Engineer: The target is a bacterial methyltransferase type 11 domain-containing protein: MKILDVGCGAAKKEGATGIDVSSYPCVDIVYDLNKYPWPIPDSSFDIALCKDVVEHLDNVIGMMEELHRVLKSGGKIIIYTPHFSNPNSFRDPTHKHHFSYGTFDYFTGDISYPVYSKKKFKMLKKEFIFIKPYALGKWLAKLSTVRYEKYYCHRSPPHGLYFEIEVIK

The starting nanobody, numbered sequentially along its chain, is: QVQLAESGGGLVQPGGSLRLSCSASGGIDDFLLIGWYRQAPGKQRELVASIFLTGTSITNYADSVKGRFTISRDNVEKRVYLEMNNLKPEDTAVYYCNALRRFDFYWGQGTQVTVSS

Here is the predicted structure of the unmutated complex.
């Protein structure tokens, strides 16, 4: 199982191949993720780990299409990013994008609008992530994700969003 | 708190078979990936086999075990198995179950497999 750690920084996942613009010792591929193509062969990885990276990139569509290229068919994209209702989404001045529960539905086709890419994806999991186990927002999101995000997320924001997305080739 | 448990290790003659089993204290349904690693004395831990538990089920095998080992999931018992056939002395190692949930890896305590006449 080959794992790509996208935007790995100084703390690459053990056993992964790390790609980052910064030249920390653990980074295997020093590269600007905003430049395509990445220096990675087609269909060479099984999993791409994207923790706290998508919000920094210039082009969300470009990142998703590049991940589609470098992953094998049935490969998995794992994304964690701050939720727009959490101050952490706006605190870092290098954040370029702010994300909702439904943002990646525009790639998987689980929406009433046209998708933004010809590349095929499948949504496997979407979760609001709460650090505190008894947060009111966690319970409200279990009752209805739509109502929680529409009416209540600012009063009890999640820490972030977690997505598992499959590449279909 | 996730705890992984391995079973099925033991002593077997060359050419024999064993089946390893992996389970998790809270069940395996939340994991993206479960795999088997092995570590022989004085060697680095190496991947043996892995399986995606979500979406399209894809398996991966080390070249040294292809055609001899099979990884599978039992959806009824909520376990992942490693069927090891035609065992060789070089397969002697401690075998570890490993699981990925979100961005975190979890490890079992290991089970000894010894292939000796």
């Amino acid at each position: 199982m080959k794992i790509l750690d996208v935007g790995c920084g100084a703390a690459k996942k053990e056993g992964a191949t790390g790609i980052d613009v910064s030249s920390y010792p653990c980074v295997d591929i020093v590269y600007d993720l905003n430049k395509y193509p990445w220096p990675i062969p087609d269909s060479s990885f099984d999993i791409a780990l994207c923790k706290d990276v998508v919000e920094h990139l210039d082009n969300v569509i470009g990142m998703m299409e590049e991940l589609h290229r470098v992953l094998k068919s049935g490969g998995k994209i794992i994304i964690y990013t701050p939720h727009f209702s959490n101050p952490n989404s706006f605190r870092d001045p290098t954040h370029k994008h702010h994300f909702s529960y439904g943002t990646f539905d525009y790639f998987t086709g689980d929406i009433s609008y046209p998708v933004y890419s010809k590349k095929k994806f499948k949504m496997l999991k979407k979760e609001f992530i709460f650090i505190k186990p008894y947060a009111l927002g966690k319970w409200l999101a279990k009752l209805s994700t739509v109502r929680y995000e529409k009416y209540y997320c600012h009063r009890s924001p999640p820490h972030g969003l977690y997505f598992e997305i499959e590449v279909i080739k | 708190q996730v705890q992984l448990a391995e079973s099925g290790g033991g002593l077997v003659q060359p050419g024999g078979s064993l089946r390893l089993s992996c389970s998790a204290s809270g069940g395996i349904d939340d994991f993206l990936l479960i795999g088997w690693y092995r570590q022989a004395p004085g060697k680095q831990r190496e991947l043996v086999a892995s399986i995606f538990l979500t979406g399209t089920s894809i398996t991966n095998y080390a070249d040294s075990v292809k055609g001899r080992f099979t990884i599978s999931r039992d959806n009824v018992e909520k376990r992942v198995y490693l069927e090891m056939n035609n065992l060789k002395p070089e397969d002697t190692a401690v075998y570890y179950c490993n699981a990925l949930r979100r961005f975190d890896f979890y490890w079992g305590q290991g089970t000894q497999v010894t292939v000796s006449s």

Analyst: Every structure and every effect on binding here is a computational prediction, not a measurement.

Engineer: The binder's Gly55, in CDR2, just brushes the target's Lys76, Leu124 and Glu166. Is the G55L variant worth pursuing for binding?

Analyst: No, it is predicted to bind far worse, and it has no reliable placement on the target. Leucine may be too bulky here, or the loop may need a backbone shape that glycine adopts more easily.

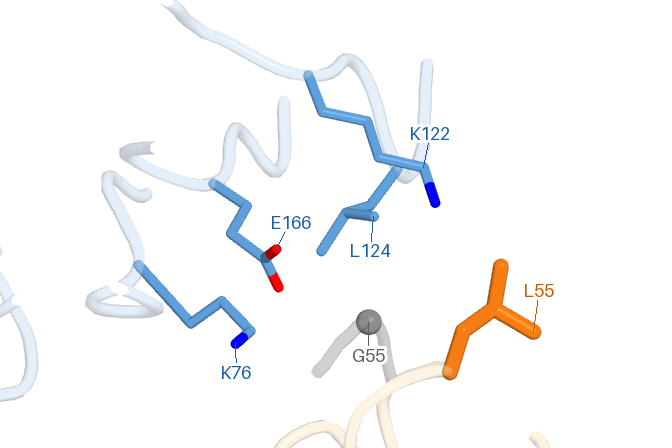
G55L overlaid on the starting pose near Lys76, Lys122, Leu124 and Glu166, with the old residue gray, the new one orange and target residues blue. The close-ups each come from a single predicted structure, whose polar contacts are dashed; the description keeps to bonds found in a majority of the models.

Engineer: Next door, Thr54 grazes the target's Lys76, Leu124 and Glu164. Is the T54S variant a weaker or stronger partner?

Analyst: Stronger, the prediction says, making it the best design so far. Serine keeps those light contacts and adds one with Glu166, while the binder's Asp30 gains a salt bridge to the target's Lys125. Shedding a methyl group may let the loops settle better.

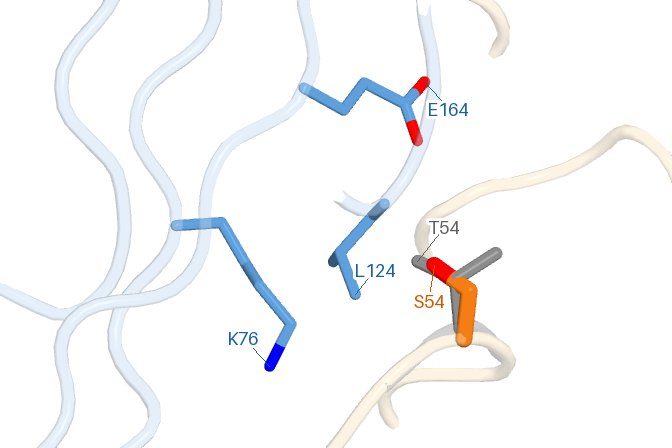
T54S with the target's Lys76, Leu124 and Glu164.

Engineer: That Asp30, in CDR1, pairs with Lys125 but also lies near the target's like-charged Glu127. Would swapping in D30S be an upgrade?

Analyst: No, more of a wash in predicted binding, so Asp30 stays. Serine only skims Lys125, and the binder's Ser54 gains a backbone hydrogen bond with the target's Lys76. Losing an attraction and a repulsion together may roughly cancel out.

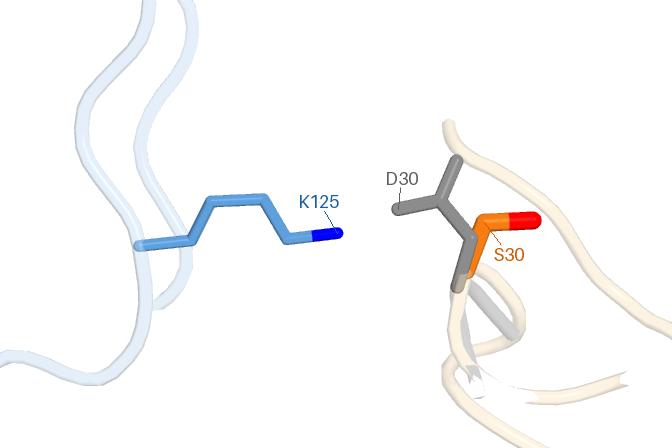
D30S with the target's Lys125.

Engineer: Ile58, in CDR2, rests against the target's Gly74. What does I58F do to binding?

Analyst: It weakens predicted binding. Phenylalanine leaves Gly74 and makes only faint contact with the target's Asp46, suggesting that the larger ring finds no snug seat.

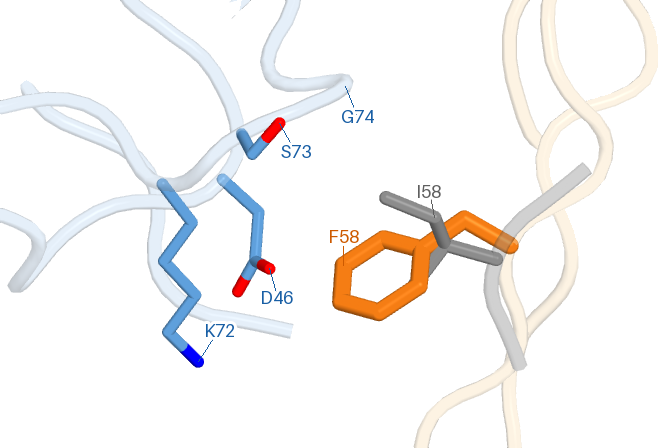
I58F with the target's Asp46, Lys72, Ser73 and Gly74.

Engineer: Phe103, in CDR3, nestles among the target's Leu49, Cys50, Lys51, Ile78, Ile79, Tyr80 and Tyr162, with a backbone hydrogen bond to Lys13. True or false: with F103G, the binder no longer binds as well as the best design so far.

Analyst: True, it is predicted to bind far less well. The Lys13 bond survives, but all the ring's packing goes, and the binder's Phe52 loses the target's Asp46. The ring probably anchors the binder by filling a largely hydrophobic patch on the target's strands.

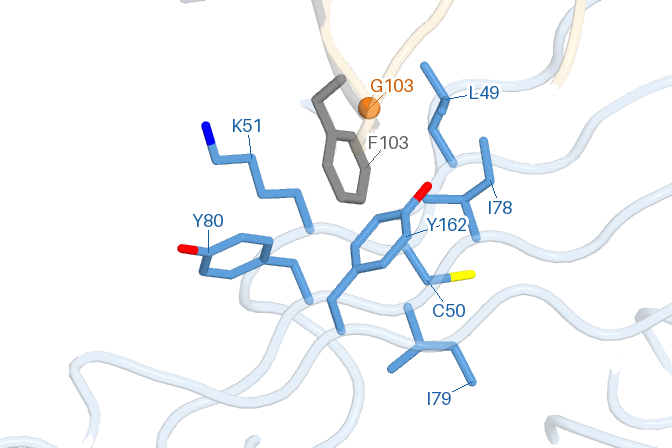
F103G with the target's Leu49, Cys50, Lys51, Ile78, Ile79, Tyr80 and Tyr162.

Engineer: Leu32, in CDR1, lies against the target's Lys76 and Ile78. After L32P, does the binder bind more or less avidly?

Analyst: Far less avidly, by the prediction. Proline meets the target's Glu164 instead, and the binder's Leu33 picks up the target's Ile47 while Phe52 loses Met1. Proline likely both removes a useful nonpolar contact and distorts the loop.

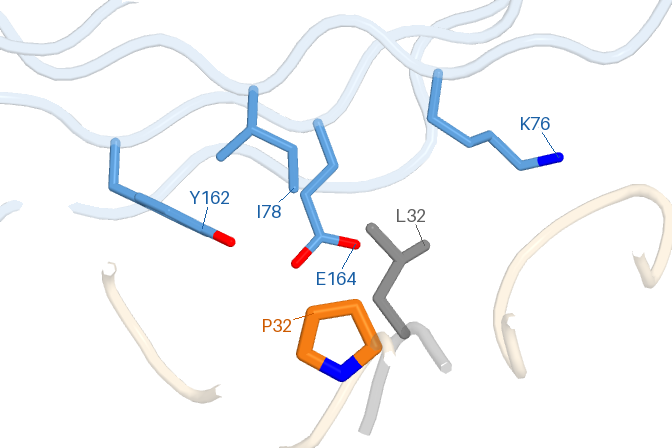
L32P with the target's Lys76, Ile78, Tyr162 and Glu164.

Engineer: Thr56, in CDR2, makes backbone hydrogen bonds with the target's Lys76 and Glu166, plus a side-chain bond to Glu166. Is the T56I variant worth pursuing?

Analyst: No, its predicted binding is worse. Isoleucine touches Glu166 and keeps that backbone bond, but the other hydrogen bonds disappear. Both residues are beta-branched, so the likely difference is threonine's hydroxyl, which suits a carboxylate better than hydrocarbon does.

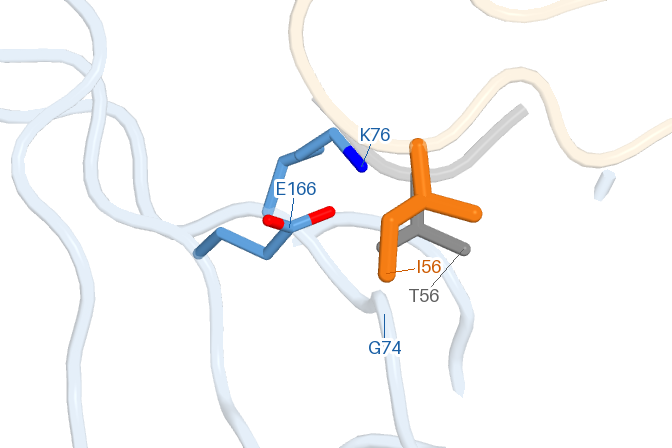
T56I with the target's Gly74, Lys76 and Glu166.

Engineer: Ser50, in CDR2, has only light contact with the target's Met1. Is the S50L variant a weaker or stronger partner?

Analyst: Much weaker, it appears from the prediction. Leucine and the binder's Phe105 now press against Met1, but Phe52 loses it, and Thr56 loses its backbone bond with the target's Lys76. The added nonpolar bulk may push its neighbors out of place.

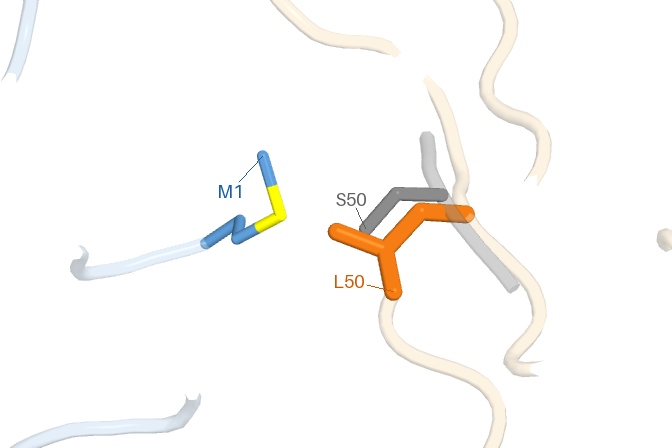
S50L with the target's Met1.

Engineer: Suppose someone swapped in D30Y, F52W and I58Q together. Asp30 pairs with the target's Lys125, Phe52 in CDR2 contacts Met1, Asp46, Ile47 and Lys76, and Ile58 meets Gly74. Would that be an upgrade?

Analyst: No, a predicted downgrade. Tyrosine gives up the salt bridge, tryptophan keeps only Ile47 and Lys76, and glutamine merely grazes the target's Ser73 and Gly74. The binder's Thr56 also loses its bond with Lys76. Each site loses something, so no single replacement can be blamed.

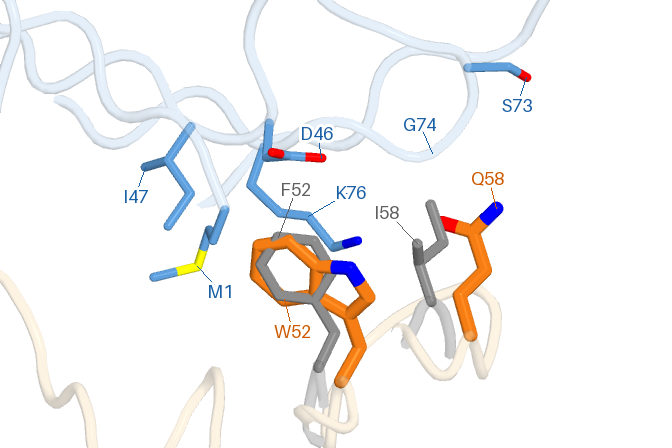
F52W and I58Q with the target's Met1, Asp46, Ile47, Ser73, Gly74 and Lys76.

Engineer: Back to Ser50 and its light touch on the target's Met1. What does S50A do to binding?

Analyst: It weakens binding in the prediction. Alanine sits against Met1, while the binder's framework Leu47 loses that contact. With both a small and a large nonpolar residue faring worse than serine, size alone seems insufficient to explain it, and a polar group may matter.

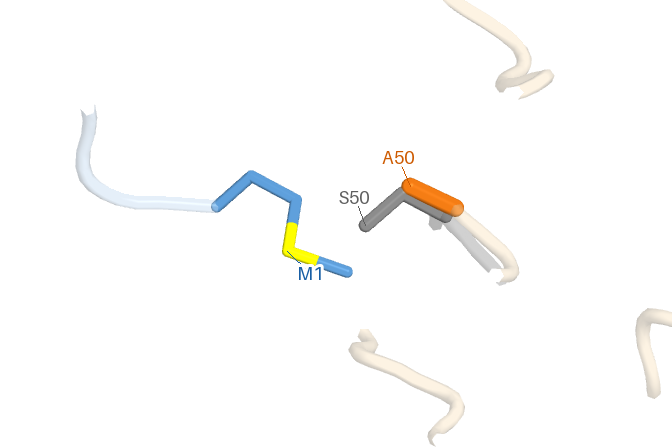
S50A with the target's Met1.

Engineer: Now take L33I, L100Y and R102D. Leu33, in CDR1, contacts the target's Met1. In CDR3, Leu100 brushes Ile47, and Arg102 forms a salt bridge with Glu127 and leans on Tyr162. True or false: this variant no longer binds as well as the best design so far.

Analyst: True, predicted binding is far worse, with no dependable binding arrangement. Putting a negative charge opposite Glu127 is a plausible cause, but the other replacements could also disturb the fit.

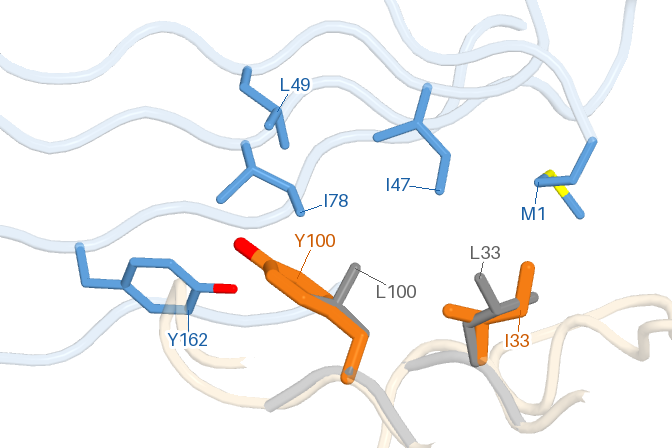
L100Y and L33I overlaid on the earlier design's pose, with the target's Met1, Ile47, Leu49, Ile78 and Tyr162.

Engineer: Ser50 still just skims the target's Met1. After S50D, does the binder bind more or less avidly?

Analyst: More avidly, the prediction suggests, and this becomes the best design so far. Aspartate lies against Met1 and hydrogen bonds to its backbone. The binder's Ile58 gains contact with Met1 as Leu47 loses it, and Asp30 adds a backbone bond with the target's Lys125. A polar partner for Met1's backbone is probably what leucine and alanine cannot supply.

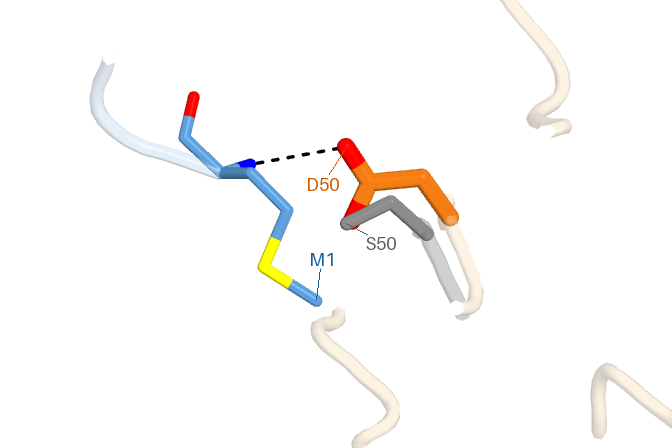
S50D with the target's Met1.

Engineer: Consider L33V, F52W and F103I. Leu33 touches the target's Met1, Phe52 spans Met1, Asp46, Ile47 and Lys76, and Phe103 fills the patch around Leu49, Ile78, Tyr80 and Tyr162. Is this variant worth pursuing?

Analyst: No, it is predicted to bind far worse. Valine keeps Met1, but tryptophan again loses Met1 and Asp46. Isoleucine retains the Lys13 backbone bond yet reaches only Leu49 and Lys51, and the binder's Leu32 and Thr56 lose their hold on the target's Lys76. An underfilled patch would fit the F103G result, though these replacements cannot be judged separately.

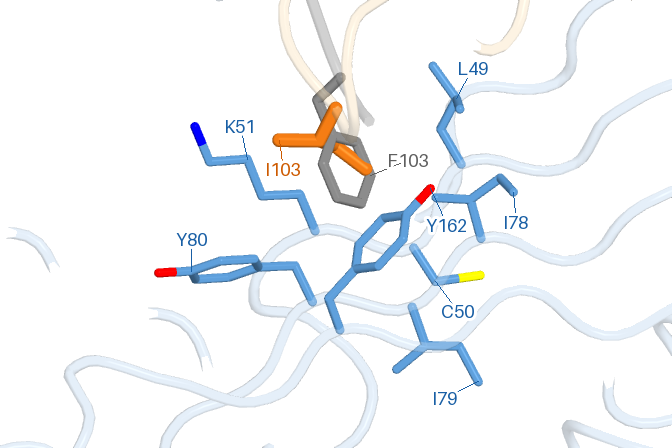
F103I with the target's Leu49, Cys50, Lys51, Ile78, Ile79, Tyr80 and Tyr162.

Engineer: What about F31L, I58T and R101Y? Phe31 in CDR1 and Arg101 in CDR3 have no lasting target contact, while Ile58 meets the target's Met1 and Gly74. Is this variant a weaker or stronger partner?

Analyst: Stronger, as predicted, so all three carry forward into the best design so far. Threonine keeps Met1 but loses Gly74, and neither Leu31 nor Tyr101 steadily touches the target. The contacts don't explain the gain, and no one replacement can take the credit.

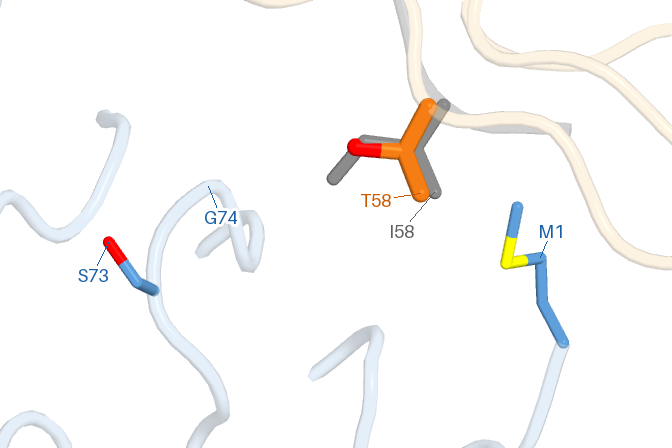
I58T with the target's Met1, Ser73 and Gly74.

Engineer: Phe105, in CDR3, rests on the target's Ile3 and Lys13. Would swapping in F105D be an upgrade?

Analyst: No, predicted binding is about the same, so Phe105 stays. Asp105 forms a salt bridge with Lys13, but the binder's Asp104 loses its own, and Phe103 slips from the target's Cys50 and Ile79. The new charge seems to trade contacts rather than add to them.

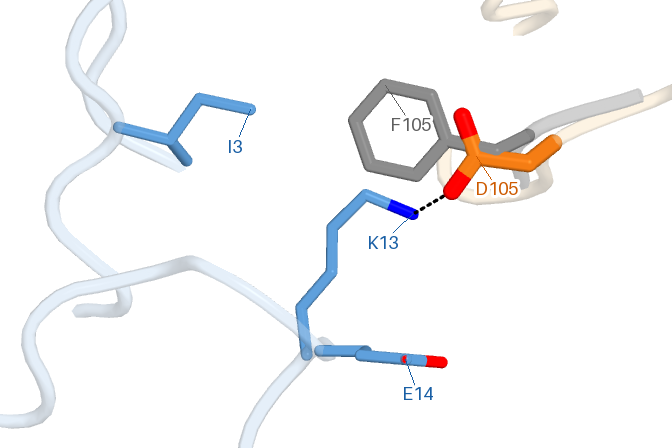
F105D with the target's Ile3, Lys13 and Glu14.

Engineer: Which design comes out best overall?

Analyst: The one carrying F31L, S50D, T54S, I58T and R101Y, predicted to bind far better than the start: QVQLAESGGGLVQPGGSLRLSCSASGGIDDLLLIGWYRQAPGKQRELVADIFLSGTSTTNYADSVKGRFTISRDNVEKRVYLEMNNLKPEDTAVYYCNALYRFDFYWGQGTQVTVSS

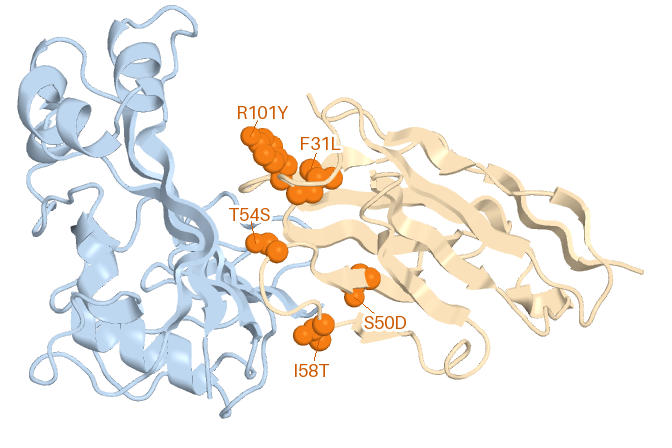
The final complex, with the target pale blue, the binder pale orange and side chains that differ from the start as orange spheres.

Engineer: What does this target want from a binder?

Analyst: The predictions favor an aromatic anchor at binder position 103, filling the patch around the target's Leu49, Ile78, Tyr80 and Tyr162. The binder's Leu32 and Phe52 add nonpolar contact around the target's Lys76, and Leu33 touches Met1.

Polar groups belong at particular spots: aspartate at binder position 50 for the target's Met1 backbone, serine at 54, and threonine at 56 for Glu166. The binder's Arg102 pairs with the target's Glu127, and Asp104 with Lys13, though neither is tested alone. Positions 30 and 105 look more forgiving, accepting serine and aspartate respectively.

The predictions disfavor stripping the ring from 103, proline at 32, nonpolar residues at 50 or 56, leucine at 55 and phenylalanine at 58. Tryptophan at 52 and a reversed charge at 102 also look risky, but that evidence comes only from combined replacements.